A lysine on one helix, with a methionine beside it, is the landmark of this site on 4a-hydroxytetrahydrobiopterin dehydratase from Leptospira. The binder is an antibody Fv. Every structure and outcome here comes from computation, and none from a laboratory measurement.

Target: MDPSELERIKKRIPSGWEIVSPEEIPVLEKTFHFTSYRSAVEFVNALAAIAEKMDHHPDLILRYNTVKVEVTTHSKKAITELDLSFVEKTEEVFLAL

Starting antibody: VH: QVQLQESGAEVMKPGASVKISCKATGYTFIGNEMEWMKQRPGGGLEYIGEIMPSNGKTYYNEKFKGKATFTADTSSNTAYMQLSSLTSEDSAVYYCAREFVALDYWGQGTTLTVSS VL: DIELTQSPATLSVTPGDSVSLSCRASQSVGKNLHWYQQKSHEPPRLLIKYATALESGIPSRFSGSGSGTDFTLSINSVETEDFGMYFCGQLRSLPITFGGGTKLEIK

Backbone model:
Amino acid sequence: MDPSELERIKKRIPSGWEIVSPEEIPVLEKTFHFTSYRSAVEFVNALAAIAEKMDHHPDLILRYNTVKVEVTTHSKKAITELDLSFVEKTEEVFLAL
Amino acid sequence: QVQLQESGAEVMKPGASVKISCKATGYTFIGNEMEWMKQRPGGGLEYIGEIMPSNGKTYYNEKFKGKATFTADTSSNTAYMQLSSLTSEDSAVYYCAREFVALDYWGQGTTLTVSS
Amino acid sequence: DIELTQSPATLSVTPGDSVSLSCRASQSVGKNLHWYQQKSHEPPRLLIKYATALESGIPSRFSGSGSGTDFTLSINSVETEDFGMYFCGQLRSLPITFGGGTKLEIK
């Protein structure tokens, strides 16, 4: 992915998200914190529903009171508009729960 | 500003087909599902189905399979719903709505009258 | 399909009254239950998302509560502009389903 495109993406992503590039594929990543395991599970279920509807699936790592969300477009080896839409929806869900 | 502009009212004969459009502005069209709903006069809302513009994938409520067909044109940011084999039961207002995390923006509605 | 049952079907009230509208789901939808207002000749308008979160631009007299199968929309001190239809809708499972609505009308 072109470095100048990565800089444009950085200007568009919500606060607290990072771009990591394991194996040279950029991935949007953020860890969310919760007051209980039940709340974290609720968040995972909400994101799973969004993922199914979008046909666009993140990696979700559920731990005690946290969920790490990682999303990219593997077929494009890039961050696409689908990834940006997913992270925006993730933030809205987090604020609403 | 997010806006969904539907095509104008239609008066159709039984057995015909109609295509309703929903033009989206003010957001990333390909990143959000477009939903379609039916509402008869004085009635509740019925979900018809949805399309994901990025890949054209559709879901149809079983009640509307064979009745409704969805397409999306990403070059014009417009979703379409075609209703076939019209009957008087198809007379209703039809809404498009964007799904962000809920149905947060709705079109103004398209009134379809199927005269017998 | 997840059935949503709204009650009462009609509420007749005077401006200034406080009201609660009920929505019950046939199976758990978690918090994936949303409230919409529809005035005559207008499309629905999102009021409450995820059962409790007020949509931007919606007056604070509206509030939502509930999780699982039982949900409530509350309007504290009804204003004349609030009269119309109120629908709950669930997005937990396809097909999306709506309740039959509660009509809020002036007494």

Numbering runs sequentially along each chain rather than following an antibody scheme. Antibody residues are marked heavy-chain or light-chain, and unmarked residues, such as that lysine, K53, belong to the target. Each step is compared with the baseline, the best design so far.

## Step 1

What does light-chain Y50K do in CDR-L2?

Prediction: It is predicted to be severely damaging. The tyrosine rests against a hydrophobic patch of A46, V93, A96 and L97, which probably suits a charged lysine poorly. The variant cannot be placed reliably on the target, so its contacts are unknown.

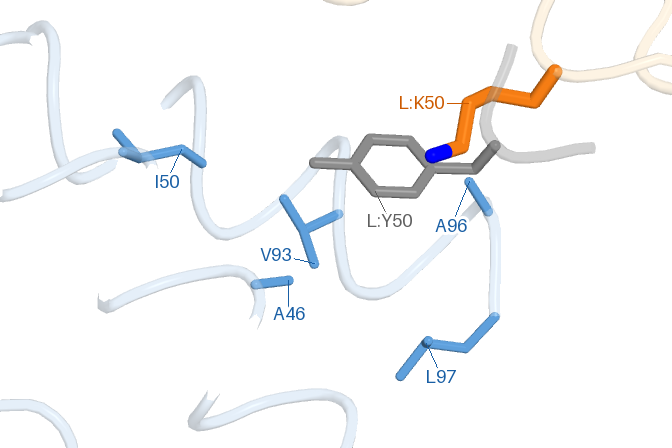
Light-chain Y50K near A46, V93, A96 and L97, with the old side chain gray, the new one orange and target residues blue. Dashes in these pictures mark polar contacts in a single prediction; the text counts only contacts that most of the models share.

## Step 2

How does light-chain A53D + L94F, in CDR-L2 and CDR-L3, fare?

Prediction: Predicted affinity is far lower. The alanine lies against A96, and the leucine grazes K53. Charge beside the hydrophobic patch or bulk near the lysine could be responsible, but the modelled complex is too uncertain to show new contacts, and neither substitution is tested alone.

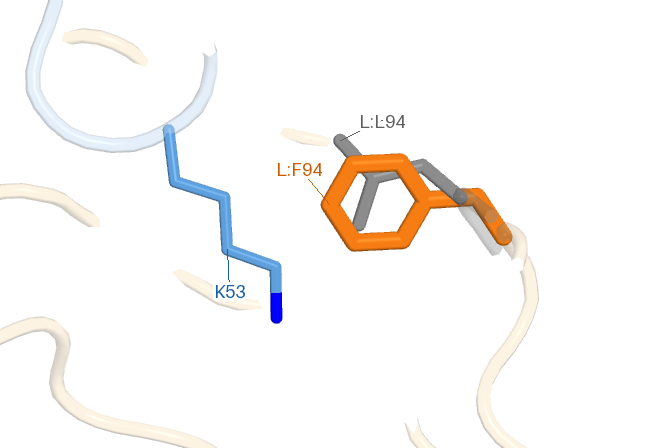
Light-chain L94F with target K53.

## Step 3

What about light-chain L94D?

Prediction: This variant is predicted to bind better. A glancing contact with K53 becomes a salt bridge, so charge pairing is the likely benefit. Heavy-chain N55 also gains a hydrogen bond to D55. Light-chain L94D joins the baseline.

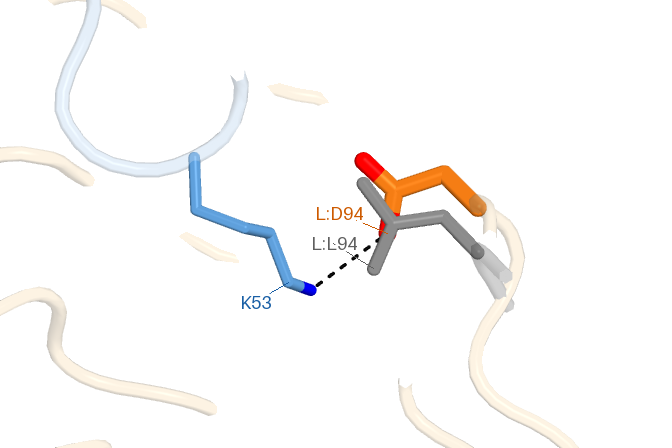
Light-chain L94D with target K53.

## Step 4

What follows from light-chain Y50R + I96V, in CDR-L2 and CDR-L3?

Prediction: The pair is predicted to impair binding. Of the tyrosine's hydrophobic partners, arginine keeps only A96, while valine loses the isoleucine's faint contact with K53. Heavy-chain E33 also lets go of M54. As in step 1, positive charge seems ill suited to the patch, though the valine may contribute.

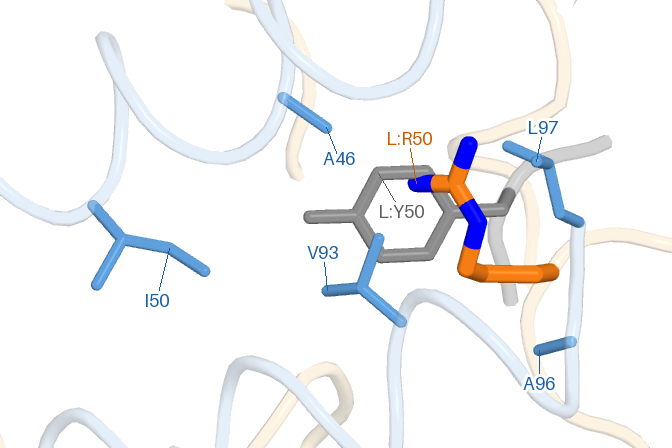
Light-chain Y50R near A46, V93, A96 and L97.

## Step 5

How does heavy-chain F100R affect CDR-H3?

Prediction: It is predicted to diminish binding. Phenylalanine lies across E88, K89 and E92, whose side chains offer nonpolar stems as well as charged tips. Arginine trades that packing for a salt bridge with E92, and heavy-chain G31 and N32 lose their hydrogen bonds to K89. The new bridge apparently cannot repay these losses.

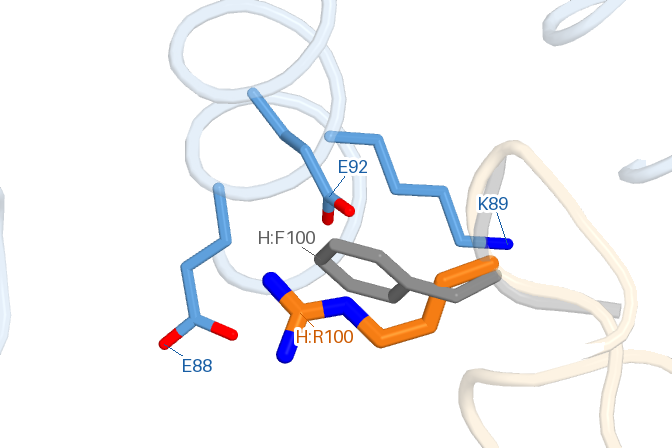
Heavy-chain F100R with E88, K89 and E92.

## Step 6

What happens with heavy-chain V101A in CDR-H3 + light-chain I96V?

Prediction: The design is predicted to bind much worse. Heavy-chain V101 touches K89, E92 and V93, whereas alanine reaches only E92. The light-chain valine has no stable contact with K53, and heavy-chain E33 leaves M54. Shortening both side chains probably leaves the interface underfilled.

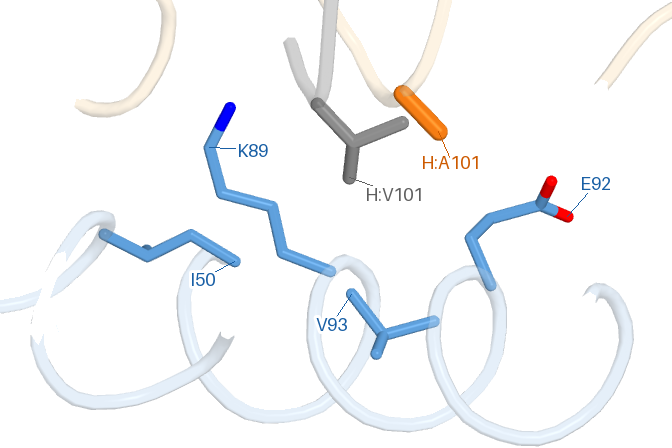
Heavy-chain V101A with K89, E92 and V93.

## Step 7

What is the effect of heavy-chain S54A in CDR-H2 + light-chain Y50L?

Prediction: Together they are predicted to improve binding. Alanine keeps the serine's contact with L82, which heavy-chain M52 now also reaches. Leucine retains V93 and L97 but gives up A46 and A96. Heavy-chain N32 moves its hydrogen bond from K89 to S85. Both new side chains plausibly suit their nonpolar partners, but their shares of the gain cannot be separated. Both enter the baseline.

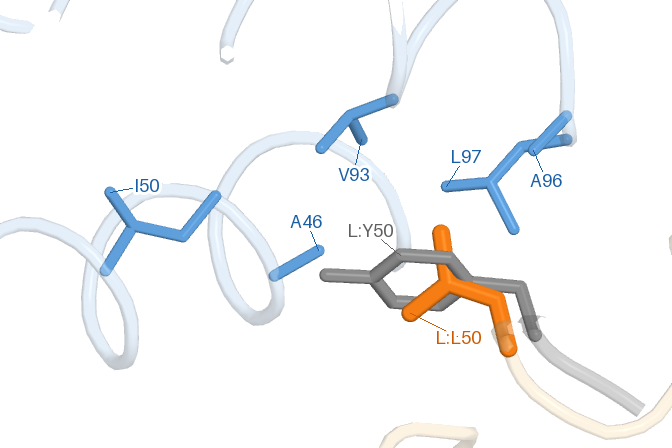
Light-chain Y50L near A46, V93, A96 and L97.

## Step 8

How does heavy-chain E99H + V101F in CDR-H3 compare?

Prediction: Predicted affinity is sharply lower. Histidine gives up the glutamate's packing and salt bridge with K53 and only brushes K89. Phenylalanine keeps the valine's partners and adds I50, but the antibody shifts and heavy-chain E33 loses M54. The larger ring may force that movement, though either substitution could be at fault.

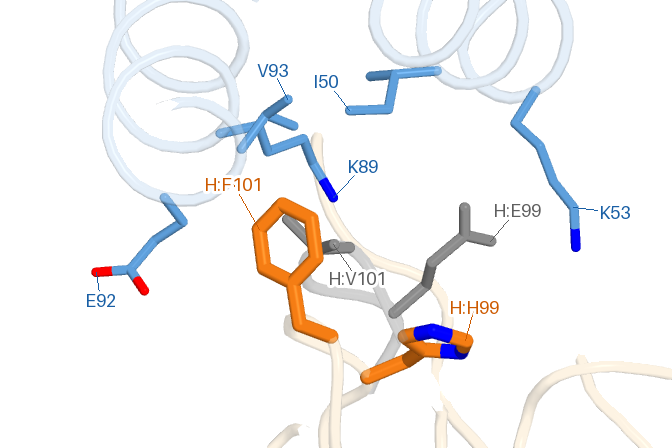
Heavy-chain E99H + V101F with I50, K53, K89, E92 and V93.

## Step 9

What does heavy-chain E33P do in CDR-H1?

Prediction: It is predicted to impair binding greatly. The glutamate links two parts of the site, touching M54 and hydrogen-bonding to its backbone while forming a salt bridge with K89. Proline merely sits against K53. Losing this link is the likely cause, and proline may also constrain the loop.

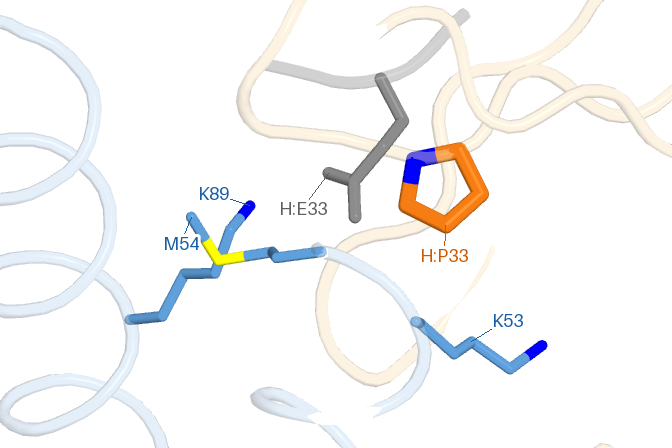
Heavy-chain E33P with K53, M54 and K89.

## Step 10

What comes of heavy-chain E99Q + light-chain I96V?

Prediction: The pair is predicted to be tolerated, with no clear gain, so the baseline stays. Glutamine loses the salt bridge with K53 but still lies against it and adds a hydrogen bond to K89, which may compensate. Valine, like isoleucine, just skims K53. This suggests that its partner substitutions did most of the harm in steps 4 and 6.

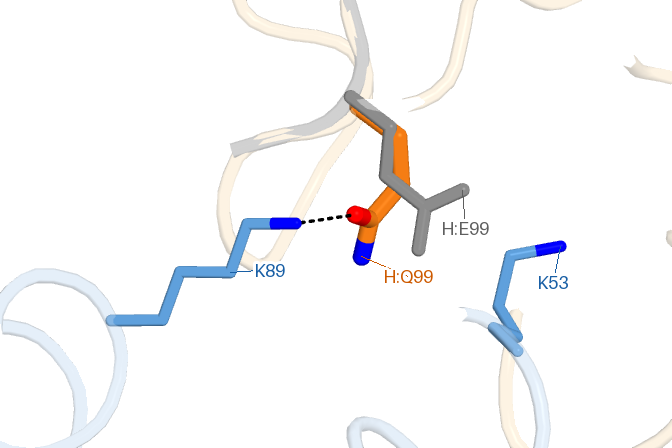
Heavy-chain E99Q with K53 and K89.

## Step 11

How does heavy-chain N32R in CDR-H1 + light-chain L91I in CDR-L3 fare?

Prediction: The combination is predicted to be highly damaging. Arginine replaces a hydrogen bond to S85 with a salt bridge to E88. Isoleucine sits against K53, where leucine only grazed A49 and K53. Meanwhile heavy-chain E33 and M52 both lose M54, which may outweigh the new contacts. Neither substitution can be singled out.

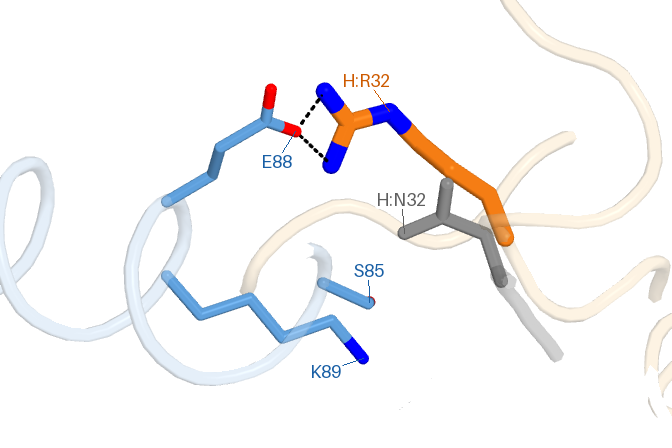
Heavy-chain N32R with S85, E88 and K89.

## Step 12

What about heavy-chain E50R in CDR-H2?

Prediction: Predicted affinity is about the same, and the baseline is kept. The glutamate's salt bridge with K53 disappears, as do those from heavy-chain E35 and light-chain D94. Instead, arginine lies along K53 and hydrogen-bonds to its backbone, while light-chain L91 adds packing and a hydrogen bond from its own backbone. The two ways of holding the lysine appear comparable.

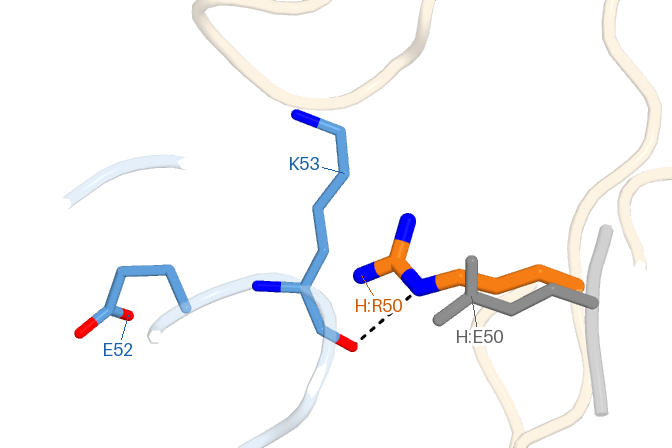
Heavy-chain E50R with E52 and K53.

## Step 13

What happens with heavy-chain E50R + light-chain R92D in CDR-L3?

Prediction: This pair is predicted to boost binding. The heavy-chain arginine holds K53 as in step 12, at the cost of the same salt bridges, so that comparison credits light-chain R92D in this setting. The old arginine brushes A49, and the aspartate brushes A49 and K53. Such slight contacts do not explain the gain, though less positive charge near the lysine might. Both substitutions are carried forward.

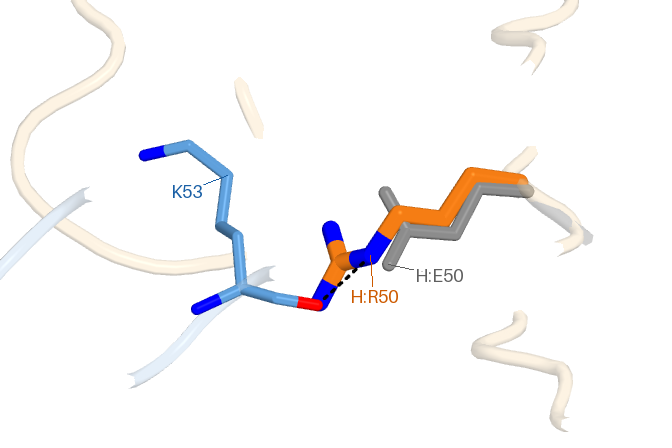
Heavy-chain E50R with target K53.

## Step 14

How does heavy-chain F100M compare?

Prediction: It is predicted to be neutral and is not adopted. Methionine covers E88, K89 and E92 as phenylalanine does, with small changes among neighboring contacts. Taken with step 5, this suggests that a large nonpolar side chain matters more here than an aromatic ring.

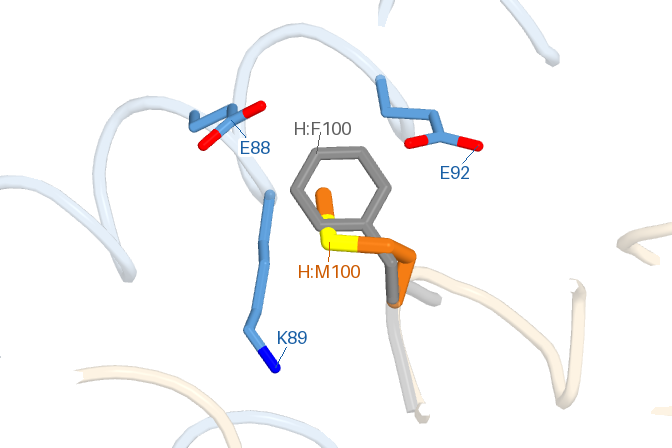
Heavy-chain F100M with E88, K89 and E92.

## Step 15

What does heavy-chain K57V do in CDR-H2?

Prediction: It is predicted to leave binding essentially unchanged, so the lysine stays. Lysine lies against the loop residue D55 and forms a salt bridge with it, whereas valine scarcely reaches it. That bridge seems to add little, perhaps because water competes for the charges.

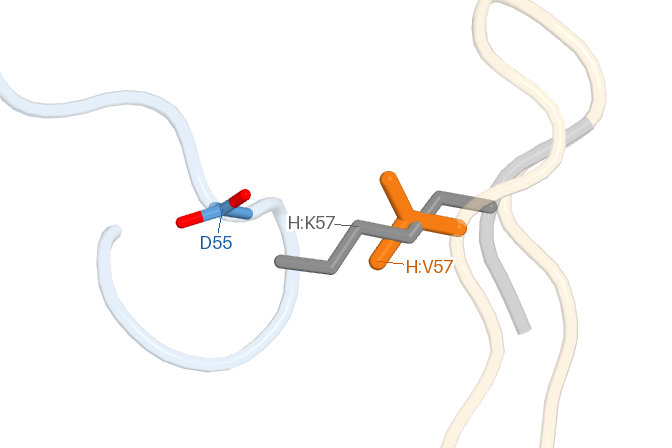
Heavy-chain K57V with target D55.

## What the target favors

The best design comes from step 13 and is predicted to bind far better than the starting antibody, with a confidently modelled interface. It carries heavy-chain E50R + S54A and light-chain Y50L + R92D + L94D.

Final antibody: VH: QVQLQESGAEVMKPGASVKISCKATGYTFIGNEMEWMKQRPGGGLEYIGRIMPANGKTYYNEKFKGKATFTADTSSNTAYMQLSSLTSEDSAVYYCAREFVALDYWGQGTTLTVSS VL: DIELTQSPATLSVTPGDSVSLSCRASQSVGKNLHWYQQKSHEPPRLLIKLATALESGIPSRFSGSGSGTDFTLSINSVETEDFGMYFCGQLDSDPITFGGGTKLEIK

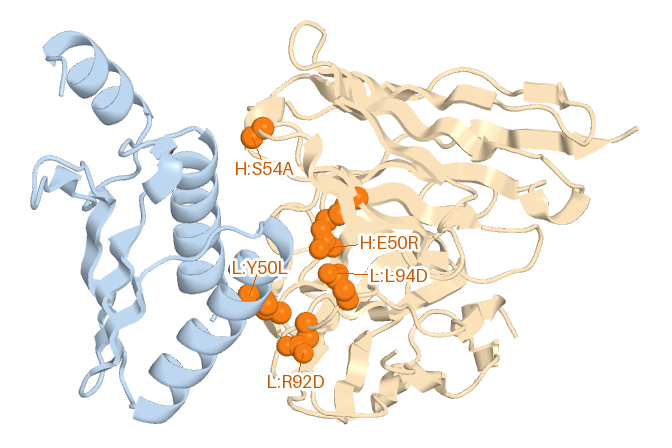
The final complex, with the target pale blue, the antibody pale orange and side chains that differ from the start as orange spheres.

The predictions favor surrounding K53, either with salt bridges or with a mix that includes heavy-chain R50 bonding to its backbone. Alongside that arginine, aspartate is preferred to arginine at light-chain position 92. Aspartate at light-chain position 94 helps when introduced, although its salt bridge is absent from the final model. Heavy-chain E33 is worth keeping as the link between M54 and K89.

Elsewhere, the predictions favor well-sized nonpolar side chains: leucine at light-chain position 50 against V93 and L97, alanine at heavy-chain position 54 against L82, phenylalanine or methionine at heavy-chain position 100, and valine at heavy-chain position 101. The salt bridges from heavy-chain E99 and K57 appear replaceable.

The predictions disfavor charge against the hydrophobic patch around V93, A96 and L97, proline at heavy-chain position 33, and new salt bridges to E88 or E92 that come at the expense of established packing and hydrogen bonds.